# Reading the interface between a minibinder and a CsoR domain

The surface this binder covers is mostly helical, with a band of nonpolar side chains flanked by arginines on one side and acidic residues on the other. It belongs to a copper-sensing transcriptional repressor CsoR domain protein from Actinomycetes. The 94-residue minibinder meets it chiefly through its second and third helices.

Target sequence: MTTRKQVVNRLKRARGQLDSLIDHIESGDANCRDVLIQFAAVNSAMKRASYLAVATIMSQCAIEDADHENDDALAPEAVESLVKTGSMTLDELEELFLRLA

Starting binder sequence: SEPIENVKRLIEKAKRDLAKALATGNLRFAIQTLAASMVEIISAEEEALQEIEALPLGSPEQDRRARELAEAEQAFVEFVAKALDQLEELKRRQ

This is the structural model for those sequences.
Amino acid sequence: MTTRKQVVNRLKRARGQLDSLIDHIESGDANCRDVLIQFAAVNSAMKRASYLAVATIMSQCAIEDADHENDDALAPEAVESLVKTGSMTLDELEELFLRLA
Amino acid sequence: SEPIENVKRLIEKAKRDLAKALATGNLRFAIQTLAASMVEIISAEEEALQEIEALPLGSPEQDRRARELAEAEQAFVEFVAKALDQLEELKRRQ
């Protein structure tokens, strides 16, 4: 499974947990403890997805920045990019990672 | 718990793997090493969280393990932040 697909899957899981929370609140049967526990679960799922996105972007920036003297004509073609184009500096990546934490 | 201990163990392994990668002087290899370590740790965190979620909701044991996992996540964040500083220093010297 590609890292792009892994990020998407974690976002879908978080979306499902958020949908469940919305339904729980709308039902009128939710108690305070369970709602707050569900919020914590949604926040945790989003945080893990964001960390994986950082790792994926970092790996892709390194790949896309390589002006490589590698003689290997065969590149891994199964790896899909999380983003279409672009690069980030390591300072920018650190700043954004700390804001996500 | 065994899953939480695995998270902690993988963080320590990541520190060793990064140190070795930085010693090569190869920035791209060091970046790839860190990214792979992060994916591994994040996956282990998810496994630990799944086991915590299987405990009785709101139980003292669930709460205690959730706090322990949160401490490990803080260590992970600190490690990644430091690692990015080290990578930037390596880049600047090239």
């Amino acid at each position: 499974m590609t890292t792009r697909k892994q990020v998407v899957n974690r976002l879908k899981r978080a979306r499902g947990q958020l949908d469940s929370l919305i339904d729980h609140i709308e039902s009128g049967d939710a108690n305070c403890r369970d709602v707050l526990i569900q919020f914590a679960a949604v926040n945790s799922a989003m945080k893990r997805a964001s960390y994986l996105a950082v790792a994926t972007i970092m790996s892709q920036c390194a790949i896309e920045d390589a002006d490589h003297e590698n003689d290997d004509a065969l590149a891994p073609e199964a790896v899909e990019s999380l983003v279409k184009t672009g690069s980030m500096t390591l300072d920018e990546l650190e700043e954004l990672f700390l804001r996500l934490a | 718990s065994e899953p939480i201990e695995n998270v902690k163990r993988l963080i320590e392994k990541a520190k060793r793997d990064l140190a070795k990668a930085l010693a090569t002087g190869n920035l791209r290899f060091a970046i790839q090493t860190l990214a792979a370590s992060m994916v591994e740790i994040i996956s282990a965190e998810e496994e630990a969280l799944q086991e915590i979620e299987a405990l009785p909701l709101g139980s003292p044991e669930q709460d205690r393990r959730a706090r322990e996992l949160a401490e490990a996540e803080q260590a992970f964040v600190e490690f990644v932040a430091k690692a990015l500083d080290q990578l930037e220093e390596l880049k600047r010297r090239q």

All structures and binding verdicts here are computed predictions about the interface, and none has been checked by experiment. Each mutant is built from, and compared with, the working design, meaning the best design so far. Mutations are always in the binder, and target residues are identified as such.

## Helix 2 and its partner, helix 3

Mutant 1 carries I31→M in helix 2, where isoleucine rests against target M58. Is this variant predicted to gain or lose affinity, and why?

Result: Neither; predicted affinity is conserved, and the working design stays. M31 keeps the contact with target M58 and reaches target L90, while binder Q32 loses its hydrogen bond to the backbone of target S59. One nonpolar side chain seems to stand in for another.

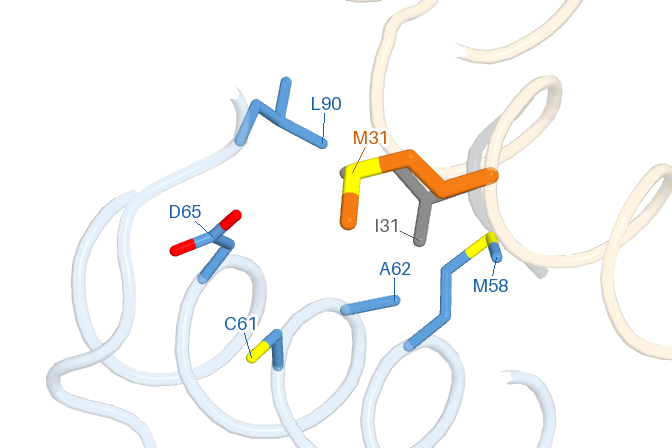
I31→M, with the old side chain in gray, the new one in orange, and target M58, C61, A62, D65 and L90 in blue. Throughout, dashed lines are the polar contacts of just the one model drawn; the description keeps to bonds found in a majority of the models.

Mutant 2 combines R28→S, L49→G and L84→K. In helix 2, R28 lies against target I63 and L49 grazes target S44 and R48; in helix 3, L84 sits on target L93 and E94. Would you expect these mutations to loosen the binder's hold?

Result: Yes, the predicted hold loosens greatly, and no reliable bound arrangement emerges. Lysine may put a charge where nonpolar packing is needed, and glycine may destabilize the helix, but their effects cannot be separated. All three mutations are dropped.

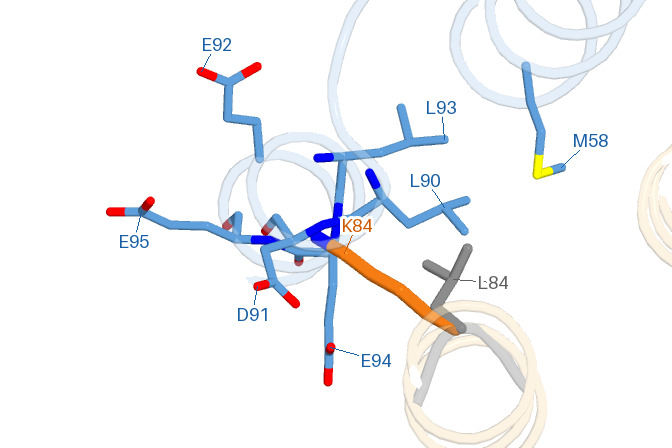
L84→K overlaid on the earlier design's pose, near target M58, L90, L93 and E94.

Mutant 3 makes E46→N in helix 2, where glutamate forms a salt bridge with target R10. Up, down or flat: where does predicted binding go?

Result: Down, sharply, and the mutation is discarded. The binder can no longer be placed with confidence. Asparagine is shorter and uncharged, so the likely cause is the loss of a negative charge beside the target's arginines.

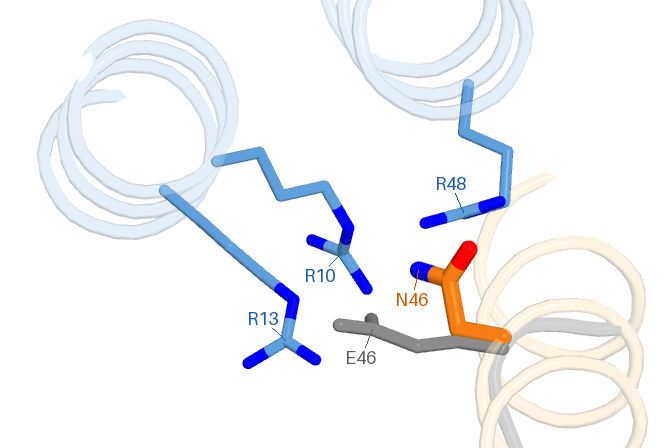
E46→N overlaid on the earlier design's pose, with target R10, R13 and R48.

Mutant 4 makes V80→L in helix 3, where valine touches target F97. Does this weaken the modelled interaction?

Result: Yes, the modelled interaction weakens, so valine stays. L80 still meets target F97, as binder L84 now does too, but binder Q32 loses its bond to the target S59 backbone. The larger side chain may nudge the binder out of its seat.

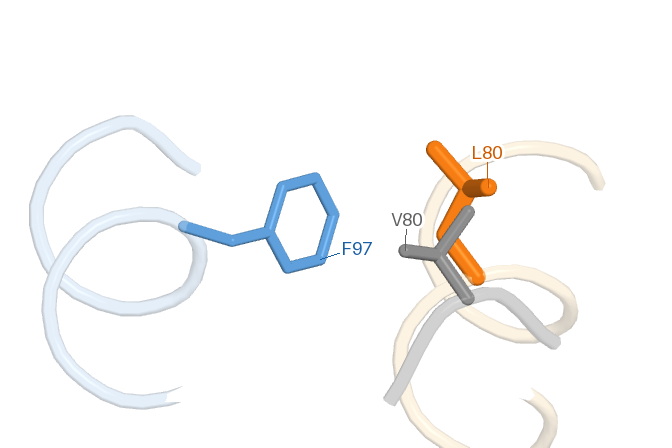
V80→L beside target F97.

Mutant 5 makes A35→L in helix 2, where alanine only brushes target A55, M58 and S59. Would this tighten or loosen the predicted grip?

Result: Loosen it, severely, with no dependable docking predicted. Alanine is retained. Leucine's branched end may be hard to fit so close to the target helix, though that need not apply to every larger side chain.

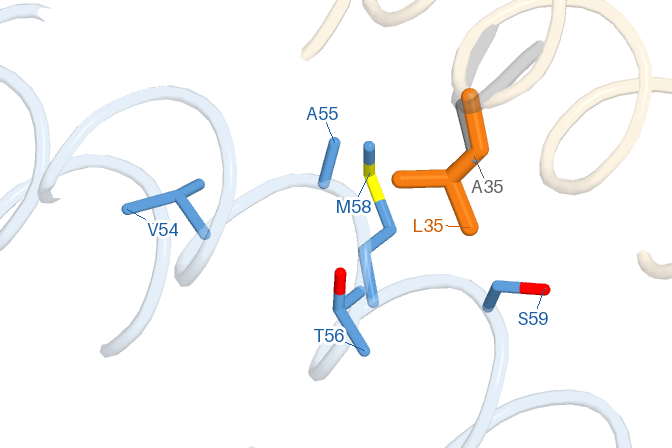
A35→L overlaid on the earlier design's pose, among target V54, A55, T56, M58 and S59.

## The middle of the interface and its surroundings

Mutant 6 makes V77→E in helix 3, where valine nestles against target F97 and A101. If we swap it in, is the binder predicted to hold on any differently?

Result: Yes, it loses much of its predicted hold and is set aside. The binder adopts a different pose, with E77 against target K47 and R48 and salt-bridged to the latter. The original nonpolar patch probably accommodates a charge poorly, and a new salt bridge is no guarantee of a better interface.

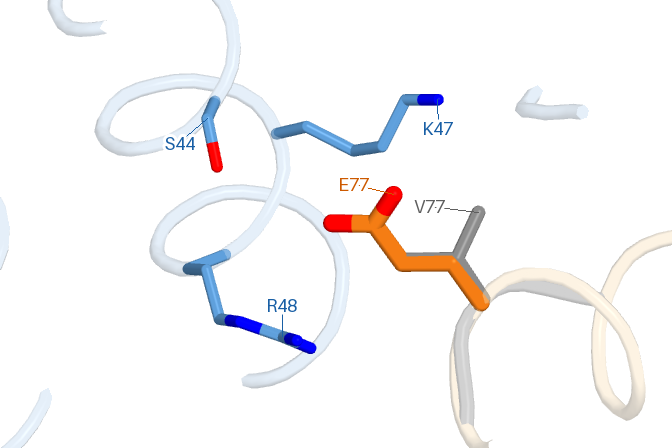
V77→E with target S44, K47 and R48, the old binder overlaid on the new pose.

Mutant 7 makes I41→V at a helix 2 position with no consistent target contact. Does the variant gain or lose predicted affinity, and why?

Result: It loses a great deal of predicted affinity and has no trustworthy placement, so isoleucine stays. Interface contacts do not explain this. I41 may support the binder's own fold, where even a missing methyl group can matter.

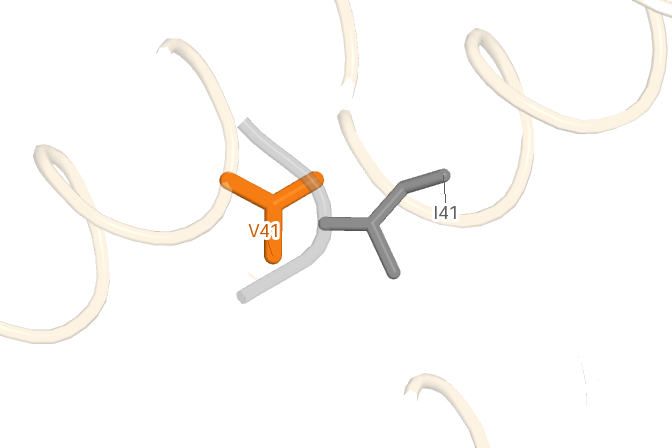
I41→V, with no target residue near enough to be drawn.

Mutant 8 combines A35→Q, L57→W and D85→Y. A35 brushes target A55, M58 and S59, loop residue L57 leans on target I37, and D85 in helix 3 sits near the similarly charged target E94. Would you expect the hold to loosen?

Result: No, the predicted hold is about unchanged, and the set is not adopted. Q35 fits against target A55, M58 and S59. W57 covers target D34 and I37, hydrogen-bonding to the former, and Y85 skims target E94. Elsewhere, gains including a salt bridge from binder E53 to target R13 come with losses at binder I31 and Q32. Flexible glutamine may fit where leucine seemingly cannot, although its companions could mask a cost.

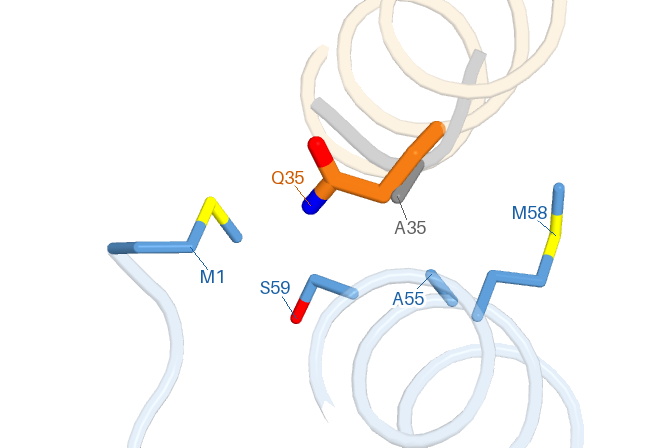
A35→Q with target M1, A55, M58 and S59.

Mutant 9 makes F76→Q in helix 3, where phenylalanine lies against target Y51. Is predicted binding up, down or flat?

Result: Down, by a wide margin, with no convincing complex predicted. Phenylalanine is kept. Polar glutamine probably cannot replace the broad nonpolar surface that the ring offers the target's tyrosine.

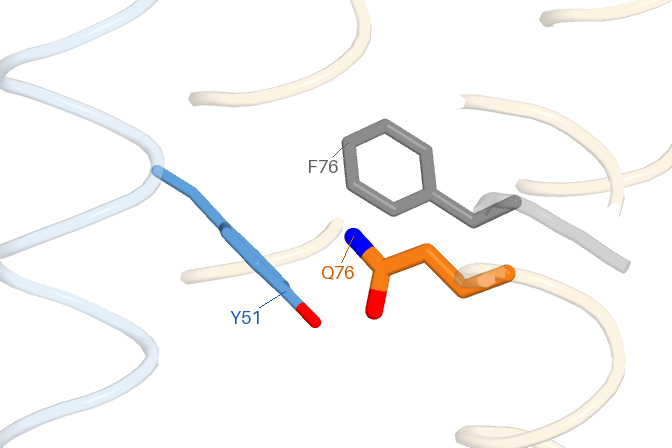
F76→Q beside target Y51.

## The charged flanks

Mutant 10 makes S43→Y in helix 2, where serine just reaches target R10. Does this weaken the computed interaction?

Result: No, the computed interaction is essentially unaffected, and the working design stands. Y43 rests on target Q6 and R10 and hydrogen-bonds to the glutamine, while binder E73 stops packing against target Y51. The position seems to have room for a ring without benefiting from it.

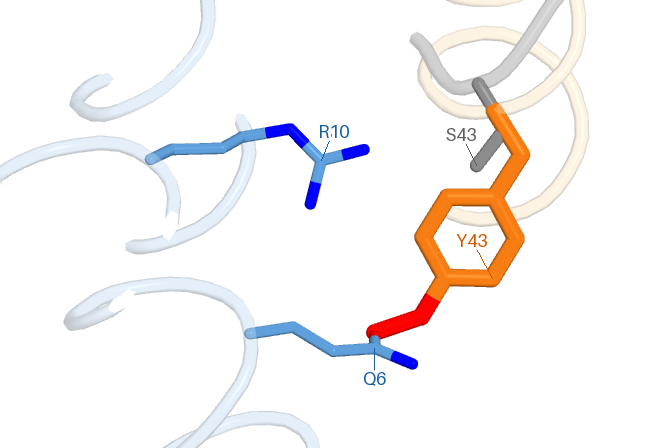
S43→Y with target Q6 and R10.

Mutant 11 makes E88→K in helix 3, where glutamate lies near another acid, target D91. Would the predicted grip tighten or loosen?

Result: It is predicted to tighten, and this mutant becomes the working design. K88 forms salt bridges with target D91 and E94 and lies along target L90. Binder V77 also picks up target Y51, and binder L84 picks up target F97. Reversing the charge likely turns repulsion into attraction.

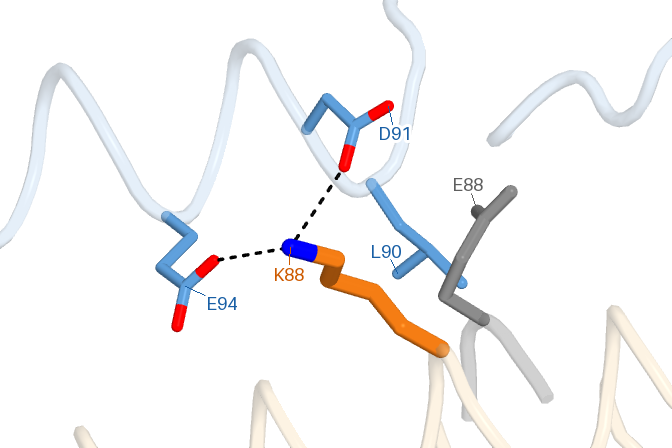
E88→K with target L90, D91 and E94.

Mutant 12 combines R28→L, Q32→L and E46→D in helix 2. In the working design, R28 grazes target D71, Q32 hydrogen-bonds to the target S59 backbone, and E46 pairs with target R10, R13 and R48. With these swapped in, is the modelled hold any different?

Result: Not really; the modelled hold is much as before, and none is carried forward. L28 meets target A62, L32 meets target S59, and D46 keeps salt bridges to target R10 and R48. Set beside E46→N, this suggests that charge matters more than length at position 46.

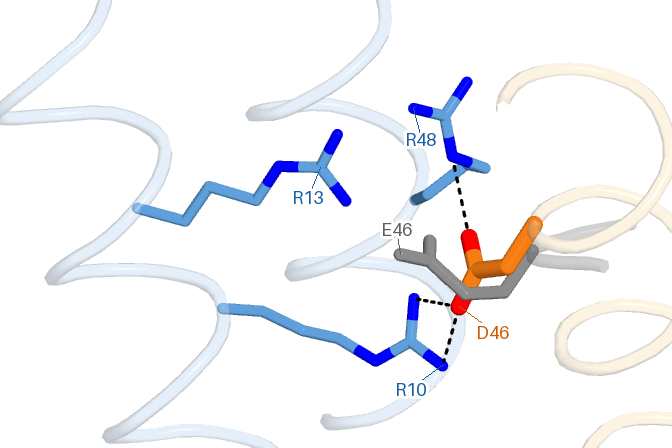
E46→D with target R10, R13 and R48.

Mutant 13 makes I42→T in helix 2, where isoleucine presses on target Y51 and L52. Is affinity predicted to be gained or lost, and why?

Result: Neither; predicted affinity holds steady, and isoleucine remains. T42 trades that packing for a hydrogen bond to target R10, and binder E53 gains one to target Q17. At this border between nonpolar and charged surfaces, polar contacts may make up the difference.

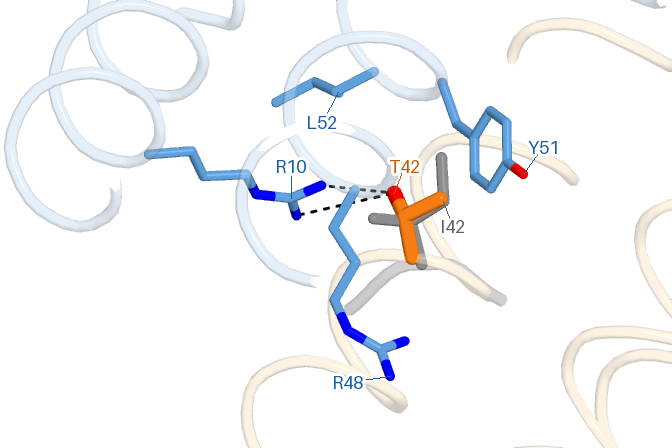
I42→T with target R10, R48, Y51 and L52.

Mutant 14 makes L49→A in helix 2, where leucine has only glancing contact with target R48. Would you expect a looser hold?

Result: No, the predicted hold tightens, and L49→A joins E88→K in the working design. A49 still only grazes target R48. However, binder Q50 now meets target R13 and binder L57 reaches target D34 and Q38, although binder E46 loses its salt bridge to target R10. A small, helix-friendly residue may let this end of the binder settle closer.

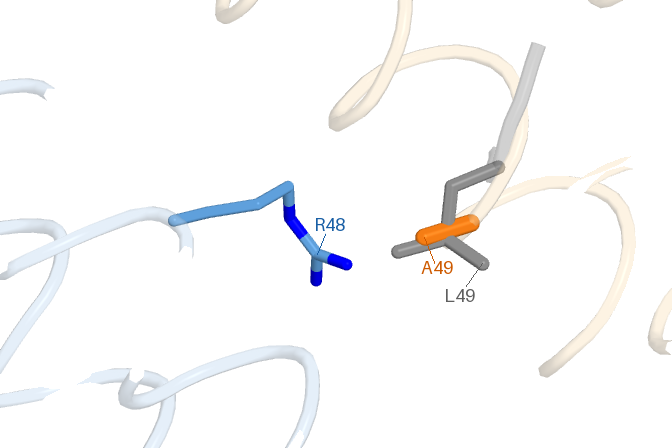
L49→A beside target R48.

Mutant 15 combines S43→D and E45→M in helix 2 with D85→H in helix 3. S43 skims target R10, E45 skims target R48, and D85 lies near the acidic target E94. Does predicted binding go up, go down or stay flat?

Result: Up, and all three mutations enter the working design. D43 forms a salt bridge with target R10, M45 lies along target R48, and H85 lightly touches target E94. Added attraction, better packing and reduced repulsion are all plausible, but no mutation is tested alone.

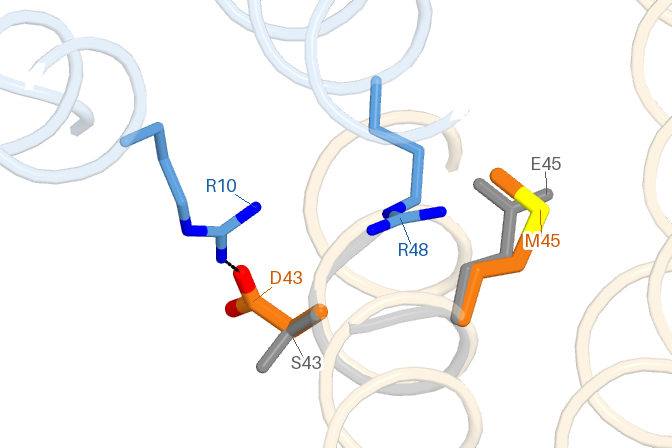
S43→D and E45→M with target R10 and R48.

## Around target M58 and back along helix 2

Mutant 16 makes R28→Y in helix 2. The arginine now hydrogen-bonds to the backbone of target M58 and forms a salt bridge with target D67. Does replacing it weaken the predicted interaction?

Result: No, the predicted interaction is much the same, and arginine stays. Y28 leans on target H68, while binder Q32 takes up a bond to the target M58 backbone. Binder A35 gains packing with target S59, and binder V39 shifts from target L52 to target T2. This edge appears to accept alternative sets of contacts.

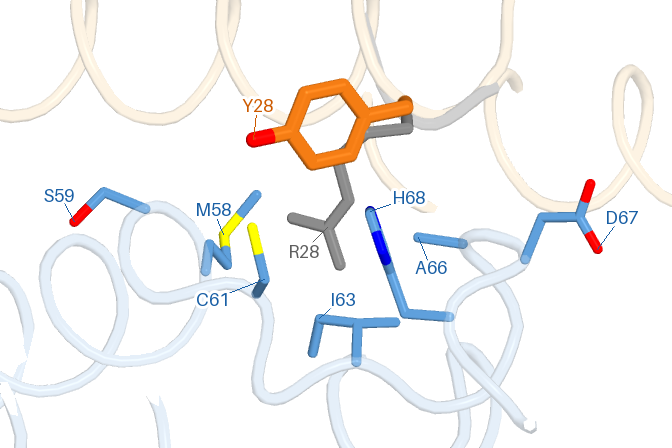
R28→Y with target residues including M58, S59, I63, D67 and H68.

Mutant 17 makes L84→F in helix 3, where leucine sits on target L93, E94 and F97. Would this tighten or loosen the modelled grip?

Result: Neither, likely, so leucine is retained. F84 keeps those partners and adds target M58, while binder F76 reaches target F97. Either nonpolar side chain appears to fill the site adequately.

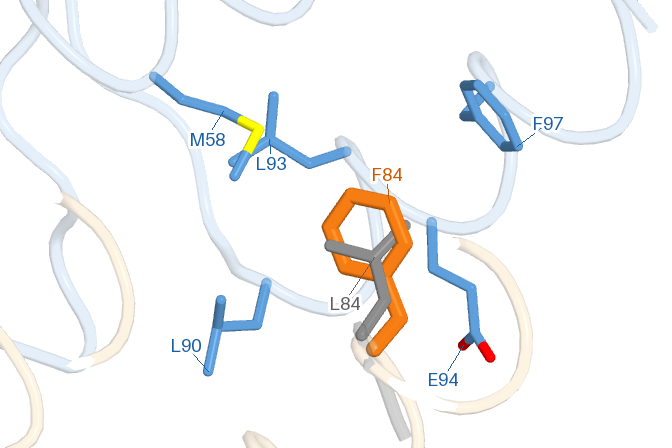
L84→F among target M58, L90, L93, E94 and F97.

Mutant 18 combines A35→M and E53→F in helix 2 with K88→N in helix 3. A35 brushes target A55, M58 and S59, and E53 pairs with target R13 and touches target Q17. K88 lies along target L90 and bridges to target D91 and E94. If we swap these in, does the predicted hold change?

Result: Yes, the binder is predicted to lose hold, and the set is dropped. M35 meets target M1, A55 and S59, F53 keeps only target Q17, and N88 hydrogen-bonds with target L90, D91 and E94. Binder L27, I31 and Q32 also lose existing contacts. The missing salt bridges are a plausible cause, though the mutations cannot be judged separately.

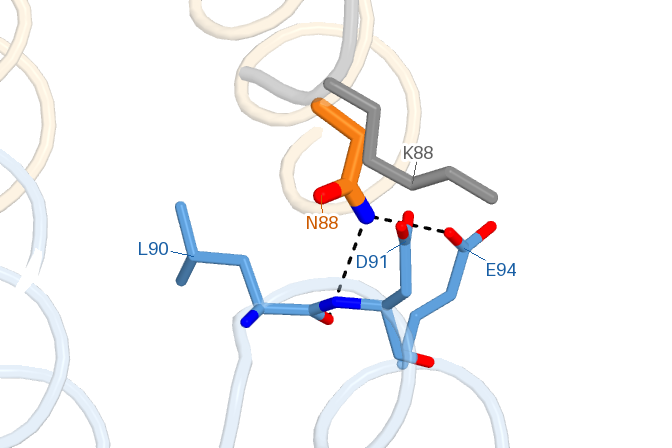
K88→N with target L90, D91 and E94.

Mutant 19 combines L34→F and E46→L in helix 2 with H85→M in helix 3. L34 rests on target M58, E46 touches target R10 and bridges to target R13 and R48, and H85 grazes target E94. Does this variant gain or lose predicted affinity, and why?

Result: It loses predicted affinity and is not kept. F34 and M85 have the same partners as their predecessors, while L46 lies against target R10 and R13 without salt bridges. Binder L27 loses target L90, and binder E73 loses its bond to target S44. Removing the acid at position 46 is a likely contributor, consistent with E46→N.

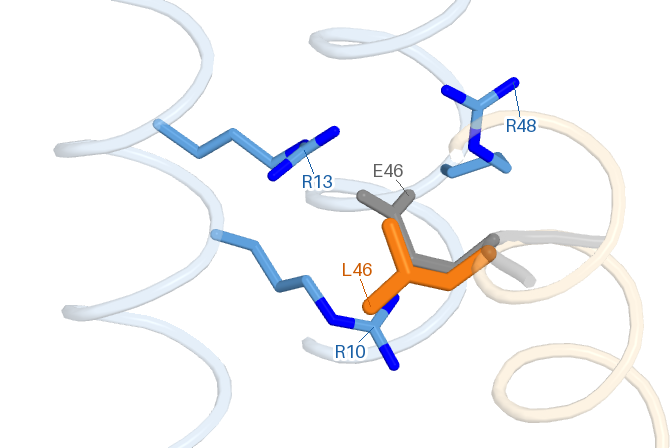
E46→L with target R10, R13 and R48.

## The interface as a whole

The best design in the series is mutant 15, whose predicted binding is far better than that of the start. It carries S43→D, E45→M, L49→A, D85→H and E88→K, and its interface is modelled with confidence.

Final binder sequence: SEPIENVKRLIEKAKRDLAKALATGNLRFAIQTLAASMVEIIDAMEEAAQEIEALPLGSPEQDRRARELAEAEQAFVEFVAKALHQLKELKRRQ

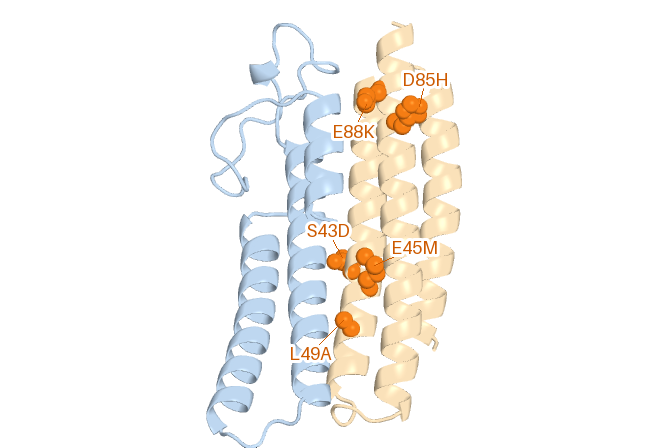
The whole final complex, with the target in pale blue, the binder in pale orange, and side chains that differ from the start as orange spheres.

The predictions favor a nonpolar center. Binder I31, L34, M38, V39 and I42 cover the target from Y51 to M58, while binder F76, V77, V80, L84 and L87 meet target Y51, L90, L93 and F97. Among the residues tried, position 76 prefers the aromatic ring and positions 77 and 80 prefer valine. Positions 31 and 84 accept another nonpolar side chain, and position 42 tolerates threonine.

On the flanks, they favor complementary charge: lysine at 88 facing target D91 and E94, and an acid at 46 facing target R10, R13 and R48. Binder D43 and E53 fit that pattern, though neither is tested alone. Alanine is preferred over leucine at 49.

The changes the predictions argue against are removing the acid at 46, putting a charge or polar group at 76 or 77, placing leucine at 35 or 80, and trimming binder I41, even though it makes no steady contact with the target.